Substitutions in a minibinder against a YdhG-like protein

The binder covers a surface of strands and loops on a YdhG-like domain-containing protein from Micrococcales, where aromatic and aliphatic side chains lie beside a positively charged loop. It is an 83-residue helical minibinder that meets this surface mainly through helix 3.

Target sequence: MTDIDEFLARVAPAKRRRDAERLISLMRDVTGEDPALTGSIIGFGSYHYRYASGREGDGPAAAFAPRKAATTIYLMDGVATHEEDLAQLGPHTTGVGCLYVKDLEACDLETLRRIIARSYATLTAGVMGNRASDA

Starting design: GEEEKKAKKLVERLKKLVEEKIISKKMQKAAKKEIQDFAKGPIASKEAIEKLAEKVGDLIAMEALKRGDTSFNPDKFVEEVLQ

The predicted pose of the binder on its target:
């Protein structure tokens, strides 16, 4: 039994767990990568970034976390570039770099696939110019 | 009442944590806006308080993910903040 299998067994309610399983399948397909669990975040692949300070690092290029209130899908390229697809997605809310979905079955999964694929492609296309100390 | 007092304490705690844990000024400003919008809102329910804590935790997680820091657990963060 993998650490992801153990983590999923603890995810509640069943709807949240079902959505997490669907997202793992979707993100595995889009990214070609296996999931890796860190705490409560499930990540796929890697992207490189450089802060304005010159610090560099790598993070997962696609990631989500099943949360009590919603599934959080992390869009490290931001939500603004996805505005048109978000309007077609179905029920959701957003924060800075975060897409929140309470029920994937109420959403258009092909639209969600496009959002995740676009984000993944943007993040893996080269060094992301993210700034740790943006003014 | 007791719920208002808890909400005010949460707001103060979250603002402090945002300043400590979020390096990006853009994300820090966004997180502070979430907290301030909550503080201006109507009656603070238990569910609204938990939702705010989850949103702030997600912003911290986002910052941690950007720098390759995988040690931050947003669920654990929420549990600790709501104690």
């Amino acid at each position: 039994m993998t650490d992801i299998d153990e983590f999923l067994a603890r995810v509640a309610p069943a709807k949240r767990r079902r959505d997490a399983e669907r997202l793992i399948s979707l993100m595995r397909d889009v990214t070609g990568e296996d999931p890796a669990l860190t705490g409560s975040i499930i990540g796929f692949g890697s992207y490189h970034y450089r802060y304005a300070s010159g610090r560099e690092g790598d993070g997962p290029a696609a990631a989500f976390a099943p949360r009590k209130a919603a599934t959080t899908i992390y869009l490290m390229d931001g939500v603004a570039t996805h505005e048109e697809d978000l309007a077609q997605l179905g029920p959701h809310t957003t924060g800075v770099g975060c897409l929140y979905v309470k029920d994937l079955e109420a959403c258009d999964l092909e639209t969600l696939r496009r959002i995740i694929a676009r984000s993944y492609a943007t993040l893996t296309a080269g060094v992301m110019g993210n700034r740790a100390s943006d003014a | 009442g007791e719920e208002e007092k808890k909400a005010k304490k949460l707001v103060e705690r979250l603002k402090k944590l945002v300043e400590e844990k979020i390096i990006s000024k853009k994300m820090q400003k966004a997180a502070k806006k979430e907290i301030q919008d909550f503080a201006k809102g109507p009656i603070a329910s238990k569910e609204a308080i938990e939702k705010l804590a989850e949103k702030v935790g997600d912003l911290i997680a986002m910052e941690a993910l950007k720098r390759g820091d995988t040690s931050f657990n947003p669920d654990k963060f929420v549990e600790e903040v709501l104690q």

Every structure and outcome here reflects a computed view of the interface, and none was measured in a laboratory. Each round alters the working design, the best sequence so far, and substitutions carry forward only where stated.

Round 1 makes I23S at a binder loop isoleucine with no consistent target contact. Here the substitution keeps predicted binding about steady. The serine only grazes target Arg55, suggesting that neither side chain contributes much.

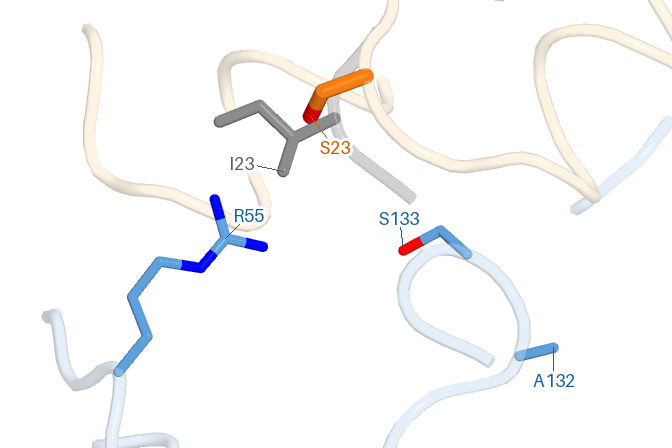
I23S near target Arg55, with the old side chain gray, the new one orange and target residues blue. In every panel, a dashed line is a polar contact in that particular model; the description keeps to bonds found in a majority of the models.

Round 2 makes S24K in the same loop, where serine brushes target Ala132 and Asp134. When it is modeled, the complex is destabilized. The binder can no longer be placed reliably, so no contacts are available to explain the loss.

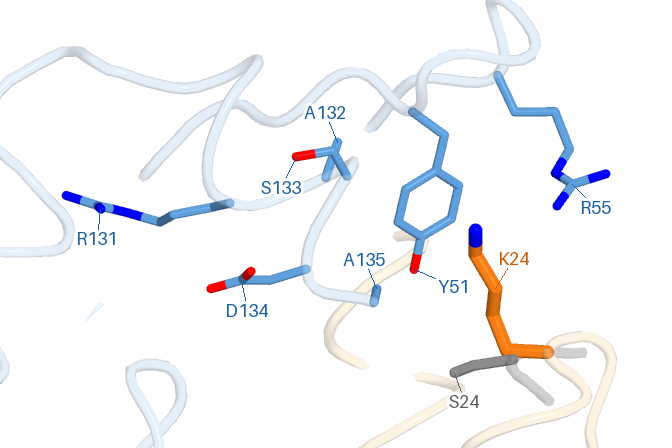
S24K with target Arg131, Ala132 and Asp134.

Round 3 combines L59K and T70Q. Binder Leu59 on helix 3 rests against target Val96, and loop Thr70 against target Thr38. This variant is predicted to bind far less tightly than the working design. Its placement is uncertain. A charge beside the nonpolar valine is a plausible cause, but the two effects cannot be separated.

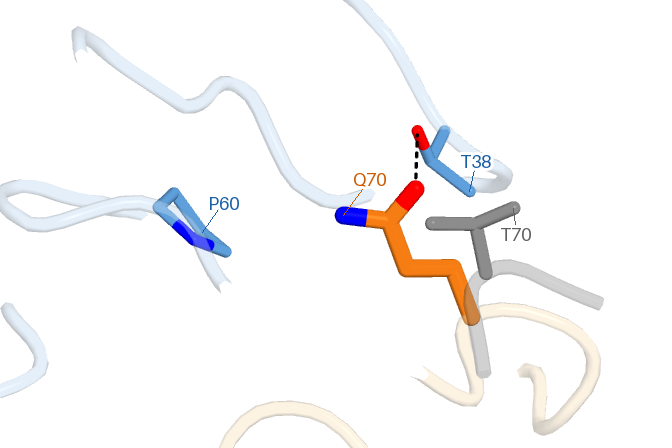
T70Q with target Thr38 and Pro60.

Round 4 pairs E63Q and L65G on helix 3, where the glutamate skims target Tyr51 and the leucine lies against target Ile41 and Pro60. The prediction is a large impairment. No dependable binding arrangement emerges. Glycine removes a hydrophobic side chain and may loosen the helix, though E63Q could also contribute.

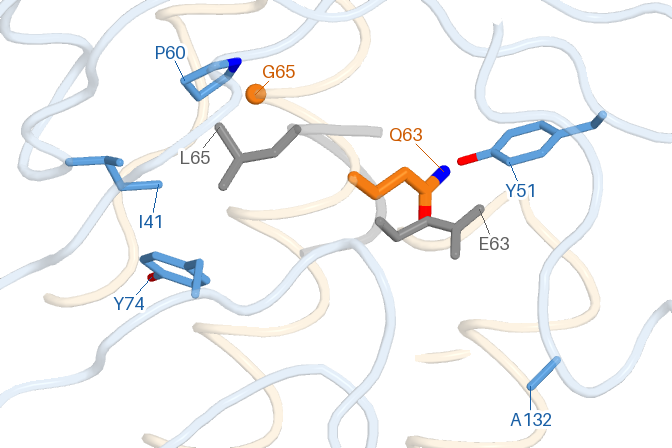
L65G and E63Q with target Ile41, Tyr51 and Pro60.

Round 5 makes E54K at a helix 3 glutamate that hydrogen bonds to the backbone of target Ala69. Here the substitution lowers predicted binding. The binder's position becomes unclear, perhaps because lysine cannot accept that bond and brings positive charge toward target Arg67 and Lys68.

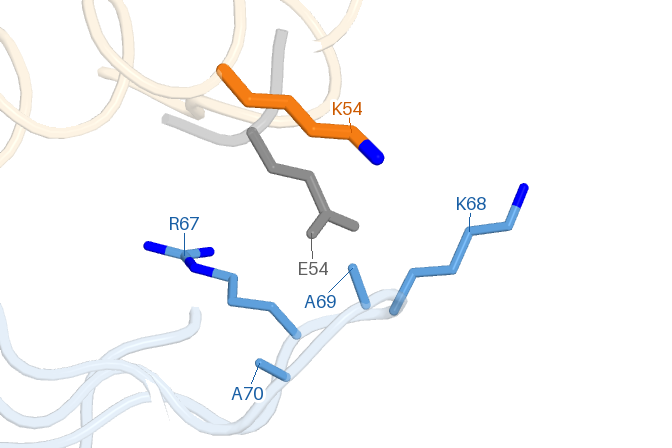
E54K with target Arg67, Lys68 and Ala69.

Round 6 combines M27I and M62W. Binder Met27 on helix 2 grazes target Val96, while Met62 on helix 3 contacts target Tyr74, Met76 and Gly97. When the pair is modeled, the complex is stabilized, and both join the working design. The binder shifts, and its Ile27 settles against target Val96. The tryptophan meets target Tyr74, Val96, Gly97 and Cys98 and hydrogen bonds to the target backbone at Leu75 and Gly97. A broad ring with a hydrogen bond donor plausibly suits this mix of nonpolar surface and exposed backbone, although the gain belongs to the pair.

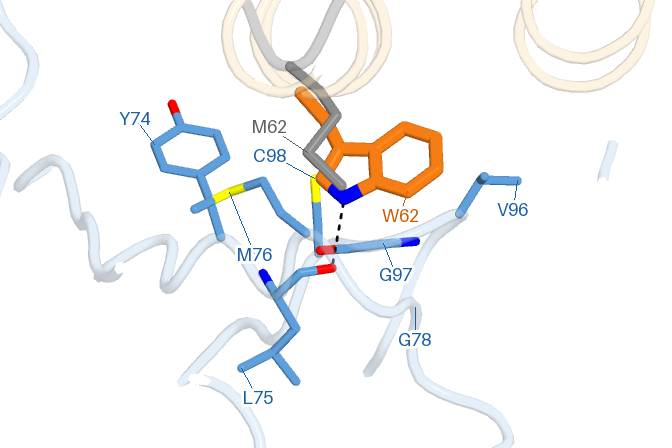
M62W with target Tyr74, Leu75, Val96, Gly97 and Cys98.

Round 7 pairs E54W and L65R. Binder Glu54 now lies along target Arg67 and Lys68, bonding to the backbone of Lys68 and Ala69. Binder Leu65 contacts target Ile41, Pro60, Tyr74 and Met76, with a backbone hydrogen bond to Tyr47. The variant is expected to bind less tightly than the working design. Tryptophan keeps only target Arg67 and arginine only target Ile41, so lost hydrogen bonds and lost packing may both matter.

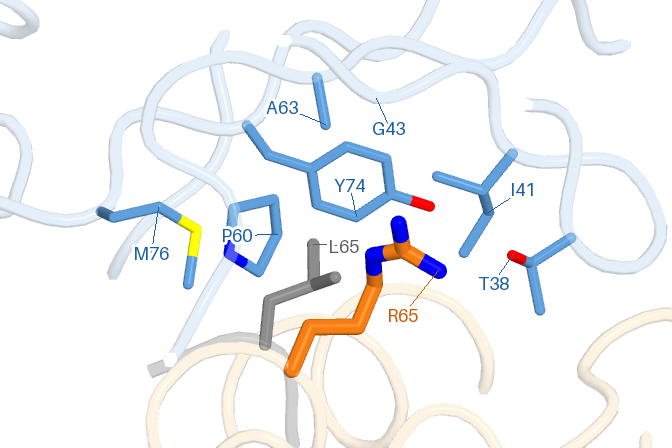
L65R with target Ile41, Pro60, Tyr74 and Met76.

Round 8 makes L65M alone, replacing the leucine in that same hydrophobic patch. The computed result is an impairment. Methionine reaches the same nonpolar neighbors, but the backbone bond to target Tyr47 disappears. A flexible, unbranched chain may fit less snugly than leucine.

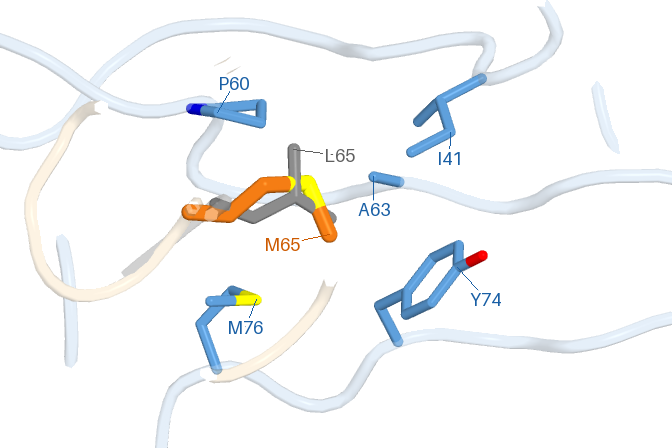
L65M with target Ile41, Pro60, Tyr74 and Met76.

Round 9 makes D75N on helix 4, where aspartate touches target Ser40 and forms a salt bridge with target Arg67. Here the substitution raises predicted binding and is carried forward. Asparagine hydrogen bonds to that arginine and adds a backbone bond to the serine, while binder Asn73 gains contacts with target Gly39 and Ser40. This wider polar network seems to outweigh the lost salt bridge.

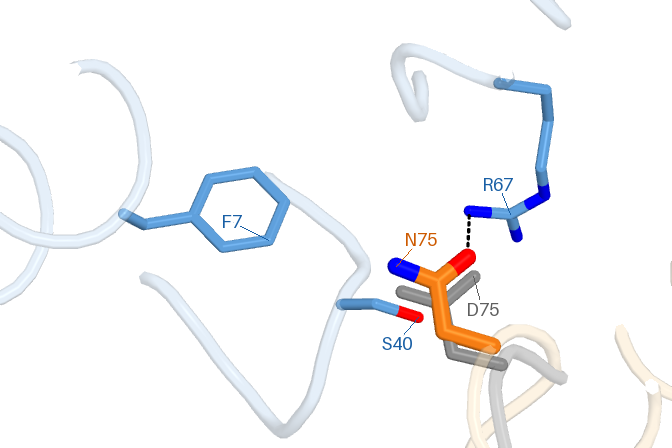
D75N with target Phe7, Ser40 and Arg67.

Round 10 combines E54D and D58N on helix 3. Binder Glu54 holds the backbone of the target's basic loop. Binder Asp58 forms a salt bridge with target Arg67, hydrogen bonds to target Thr72 and Tyr74, and touches target Tyr100. When the pair is modeled, the complex is strongly destabilized. The shorter Asp54 pairs with target Arg67 but loses the backbone bonds, while Asn58 keeps hydrogen bonds without the salt bridge. Lost reach, lost charge or both could be responsible.

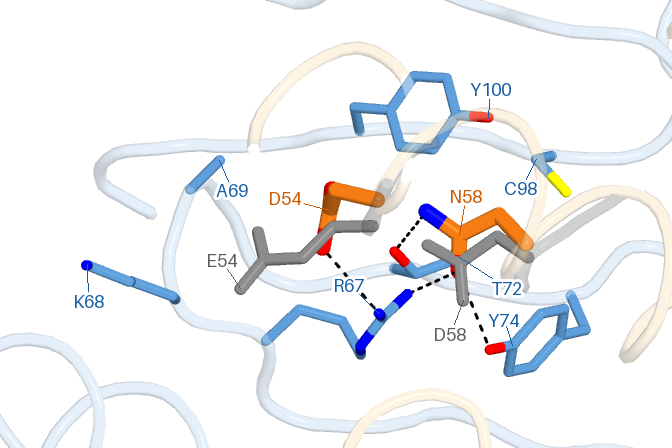
D58N and E54D with target Arg67, Lys68, Ala69, Thr72 and Tyr74.

Round 11 pairs L59W and N73Y. The leucine contacts target Val96, and the loop asparagine touches target Gly39 and hydrogen bonds to Ser40. The variant is predicted to bind much less tightly than the working design. Tryptophan adds contacts with target Gly95 and Tyr100, but binder Lys55 and Asp58 lose that tyrosine and binder Trp62 loses target Cys98, which suggests crowding. Binder Tyr73 also gives up the serine bond, so either change may be costly.

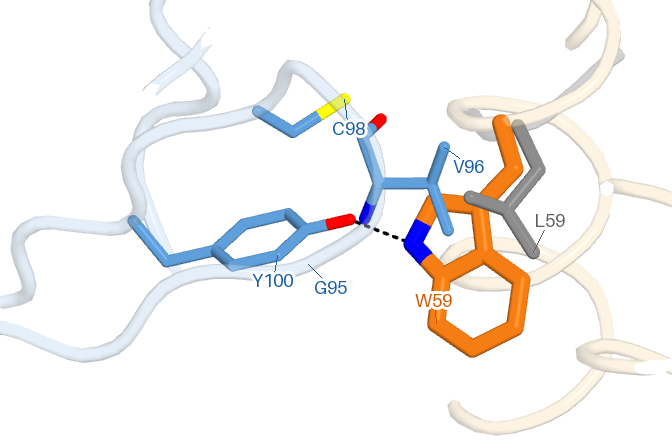
L59W with target Gly95, Val96, Cys98 and Tyr100.

Round 12 makes L65V at the leucine lying among target Ile41, Pro60, Tyr74 and Met76. Modeling points to an impairment. Valine keeps the other neighbors but misses Tyr74, probably because it is too short to span the patch.

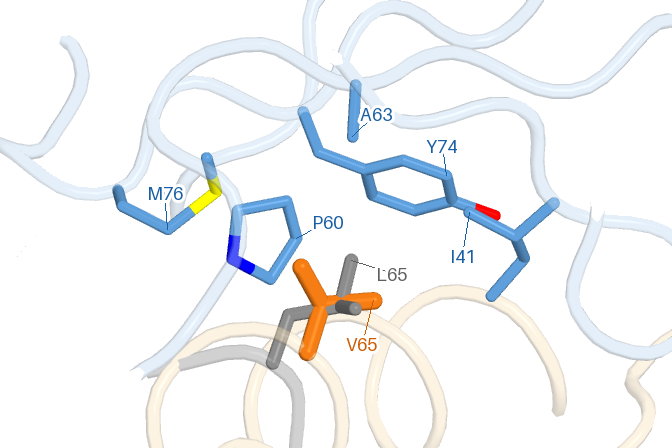
L65V with target Ile41, Pro60, Tyr74 and Met76.

Round 13 makes I27V at the helix 2 isoleucine resting on target Val96. Here predicted binding holds roughly steady, and the working design retains isoleucine. The smaller side chain only brushes Val96, so close packing at this spot appears to matter little.

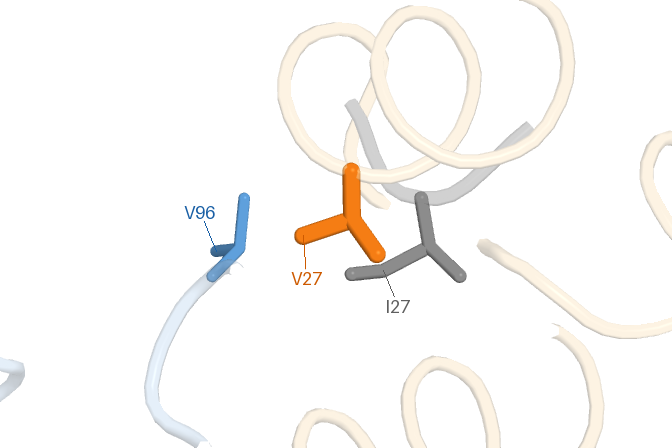
I27V with target Val96.

Round 14 makes R67S on helix 3, where the binder's own Arg67 lies against target Tyr51 and makes a backbone hydrogen bond to target Tyr49. When it is modeled, the complex is destabilized. Serine preserves the backbone bond but loses Tyr51, suggesting that the long side chain provides useful contact with the ring.

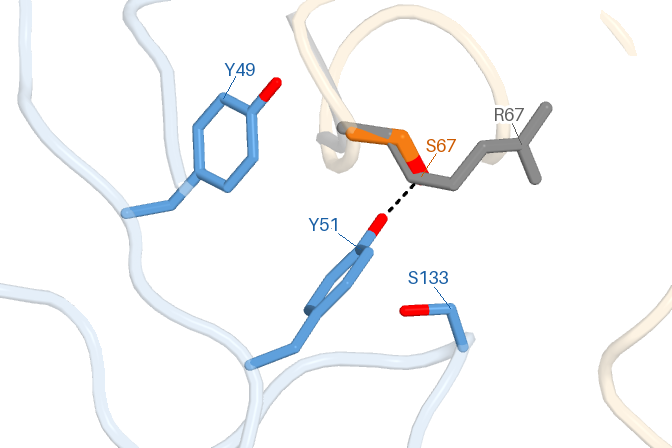
Binder R67S with target Tyr49 and Tyr51.

Round 15 makes E50K at a helix 3 glutamate that forms a salt bridge with target Lys68. Taken alone, this variant is expected to bind far less tightly than the working design. Two lysines now sit close together, and the switch from attraction to repulsion is the likely cause.

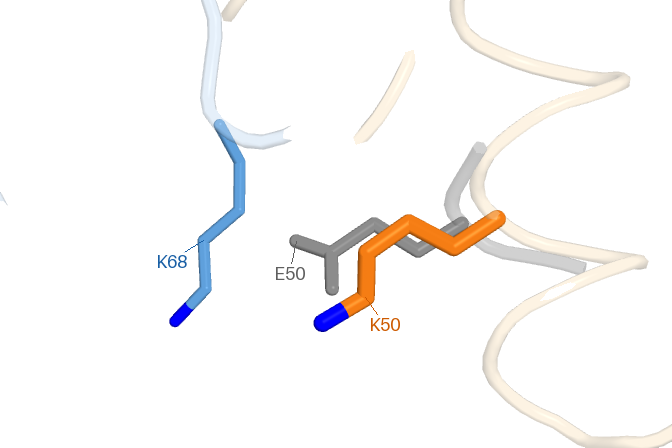
E50K with target Lys68.

Round 16 combines D58Y and L59E. The aspartate engages target Arg67, Thr72, Tyr74 and Tyr100, and the leucine covers target Val96. A severe impairment is predicted. The binder finds no reliable placement. A bulky ring may disrupt the polar network and a carboxylate may suit the valine poorly, but neither is tested alone.

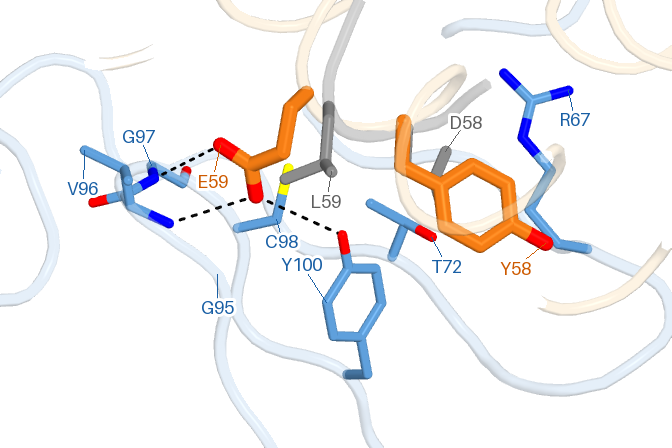
D58Y and L59E with target Arg67, Thr72, Val96 and Tyr100.

Round 17 makes P74S on helix 4, where proline sits against target Ile41 and Arg67. Here the substitution lowers computed binding. Serine hydrogen bonds to the arginine but leaves the isoleucine, and binder Asn73 and Asn75 lose their hydrogen bonds to target Ser40. The rigid proline probably holds its neighbors in position.

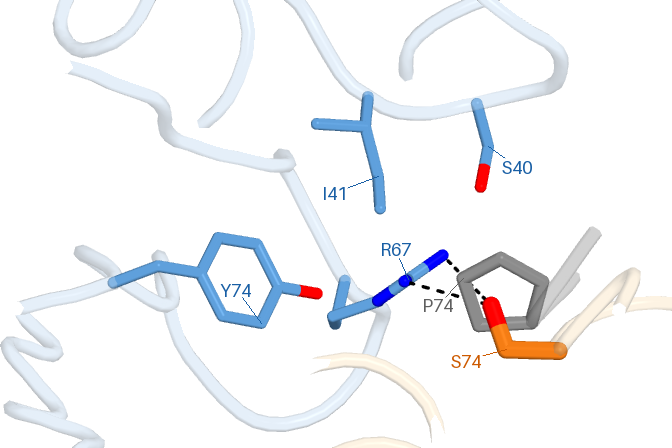
P74S with target Ser40, Ile41 and Arg67.

Round 18 pairs G68L and F72L in a binder loop. The glycine lightly touches target Tyr49, Asp58 and Gly59, while the phenylalanine has no lasting target contact. When the pair is modeled, the complex is greatly destabilized. Its geometry is too uncertain to show why, though the loop may need glycine's flexibility or internal support from phenylalanine.

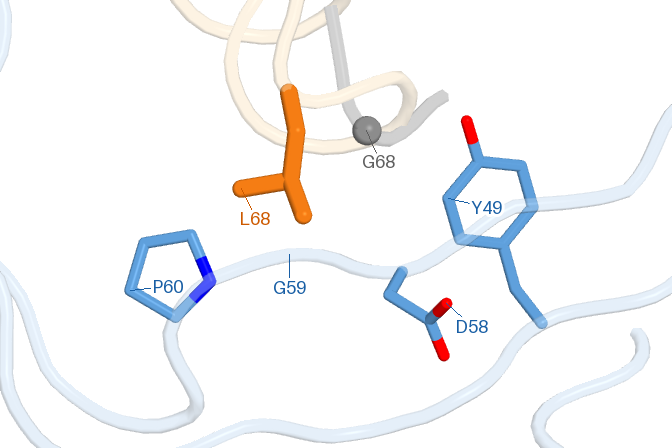
G68L with target Tyr49, Asp58 and Gly59.

Round 19 makes N73D at the loop asparagine that touches target Gly39 and hydrogen bonds to target Ser40. The prediction is an improvement, and the substitution is kept. Aspartate retains both contacts and adds a bond to the serine's backbone, plausibly because a carboxylate readily accepts hydrogen bonds from both hydroxyl and amide groups. Binder Glu54 also gains a backbone bond to target Arg67.

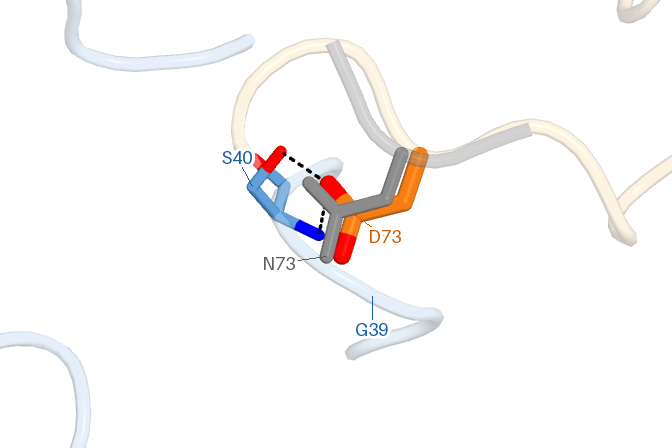
N73D with target Gly39 and Ser40.

The best design overall carries M27I, M62W, N73D and D75N. It is predicted to bind far better than the starting design, with a confidently modeled interface.

Final design: GEEEKKAKKLVERLKKLVEEKIISKKIQKAAKKEIQDFAKGPIASKEAIEKLAEKVGDLIAWEALKRGDTSFDPNKFVEEVLQ

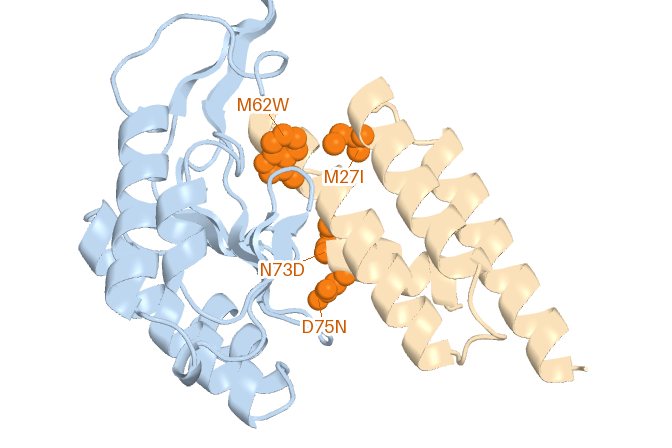
The final complex, with the target pale blue, the binder pale orange and side chains that differ from the start as orange spheres.

The predictions favor a binder whose helix 3 presents acids to the target's basic loop and nonpolar groups to the adjoining surface. Binder Glu50 pairs with target Lys68, Glu54 reaches the loop backbone, and Asp58 links target Arg67, Thr72 and Tyr74. On the binder's nonpolar side, leucine is preferred at 65 over methionine or valine, alongside Leu59, a large aromatic at 62 and arginine at 67 against target Tyr51. The evidence for binder positions 58, 59 and 62 comes only from paired substitutions, while position 27 accepts isoleucine or valine.

Around target Ser40, the predictions favor binder Asp73 and Asn75 flanking a rigid Pro74. They disfavor lysine at binder positions 24, 50 and 54. Paired substitutions also argue against charge or extra bulk at 59, loss of the acid at 58, and replacing Gly68 and Phe72 together in the binder's loop.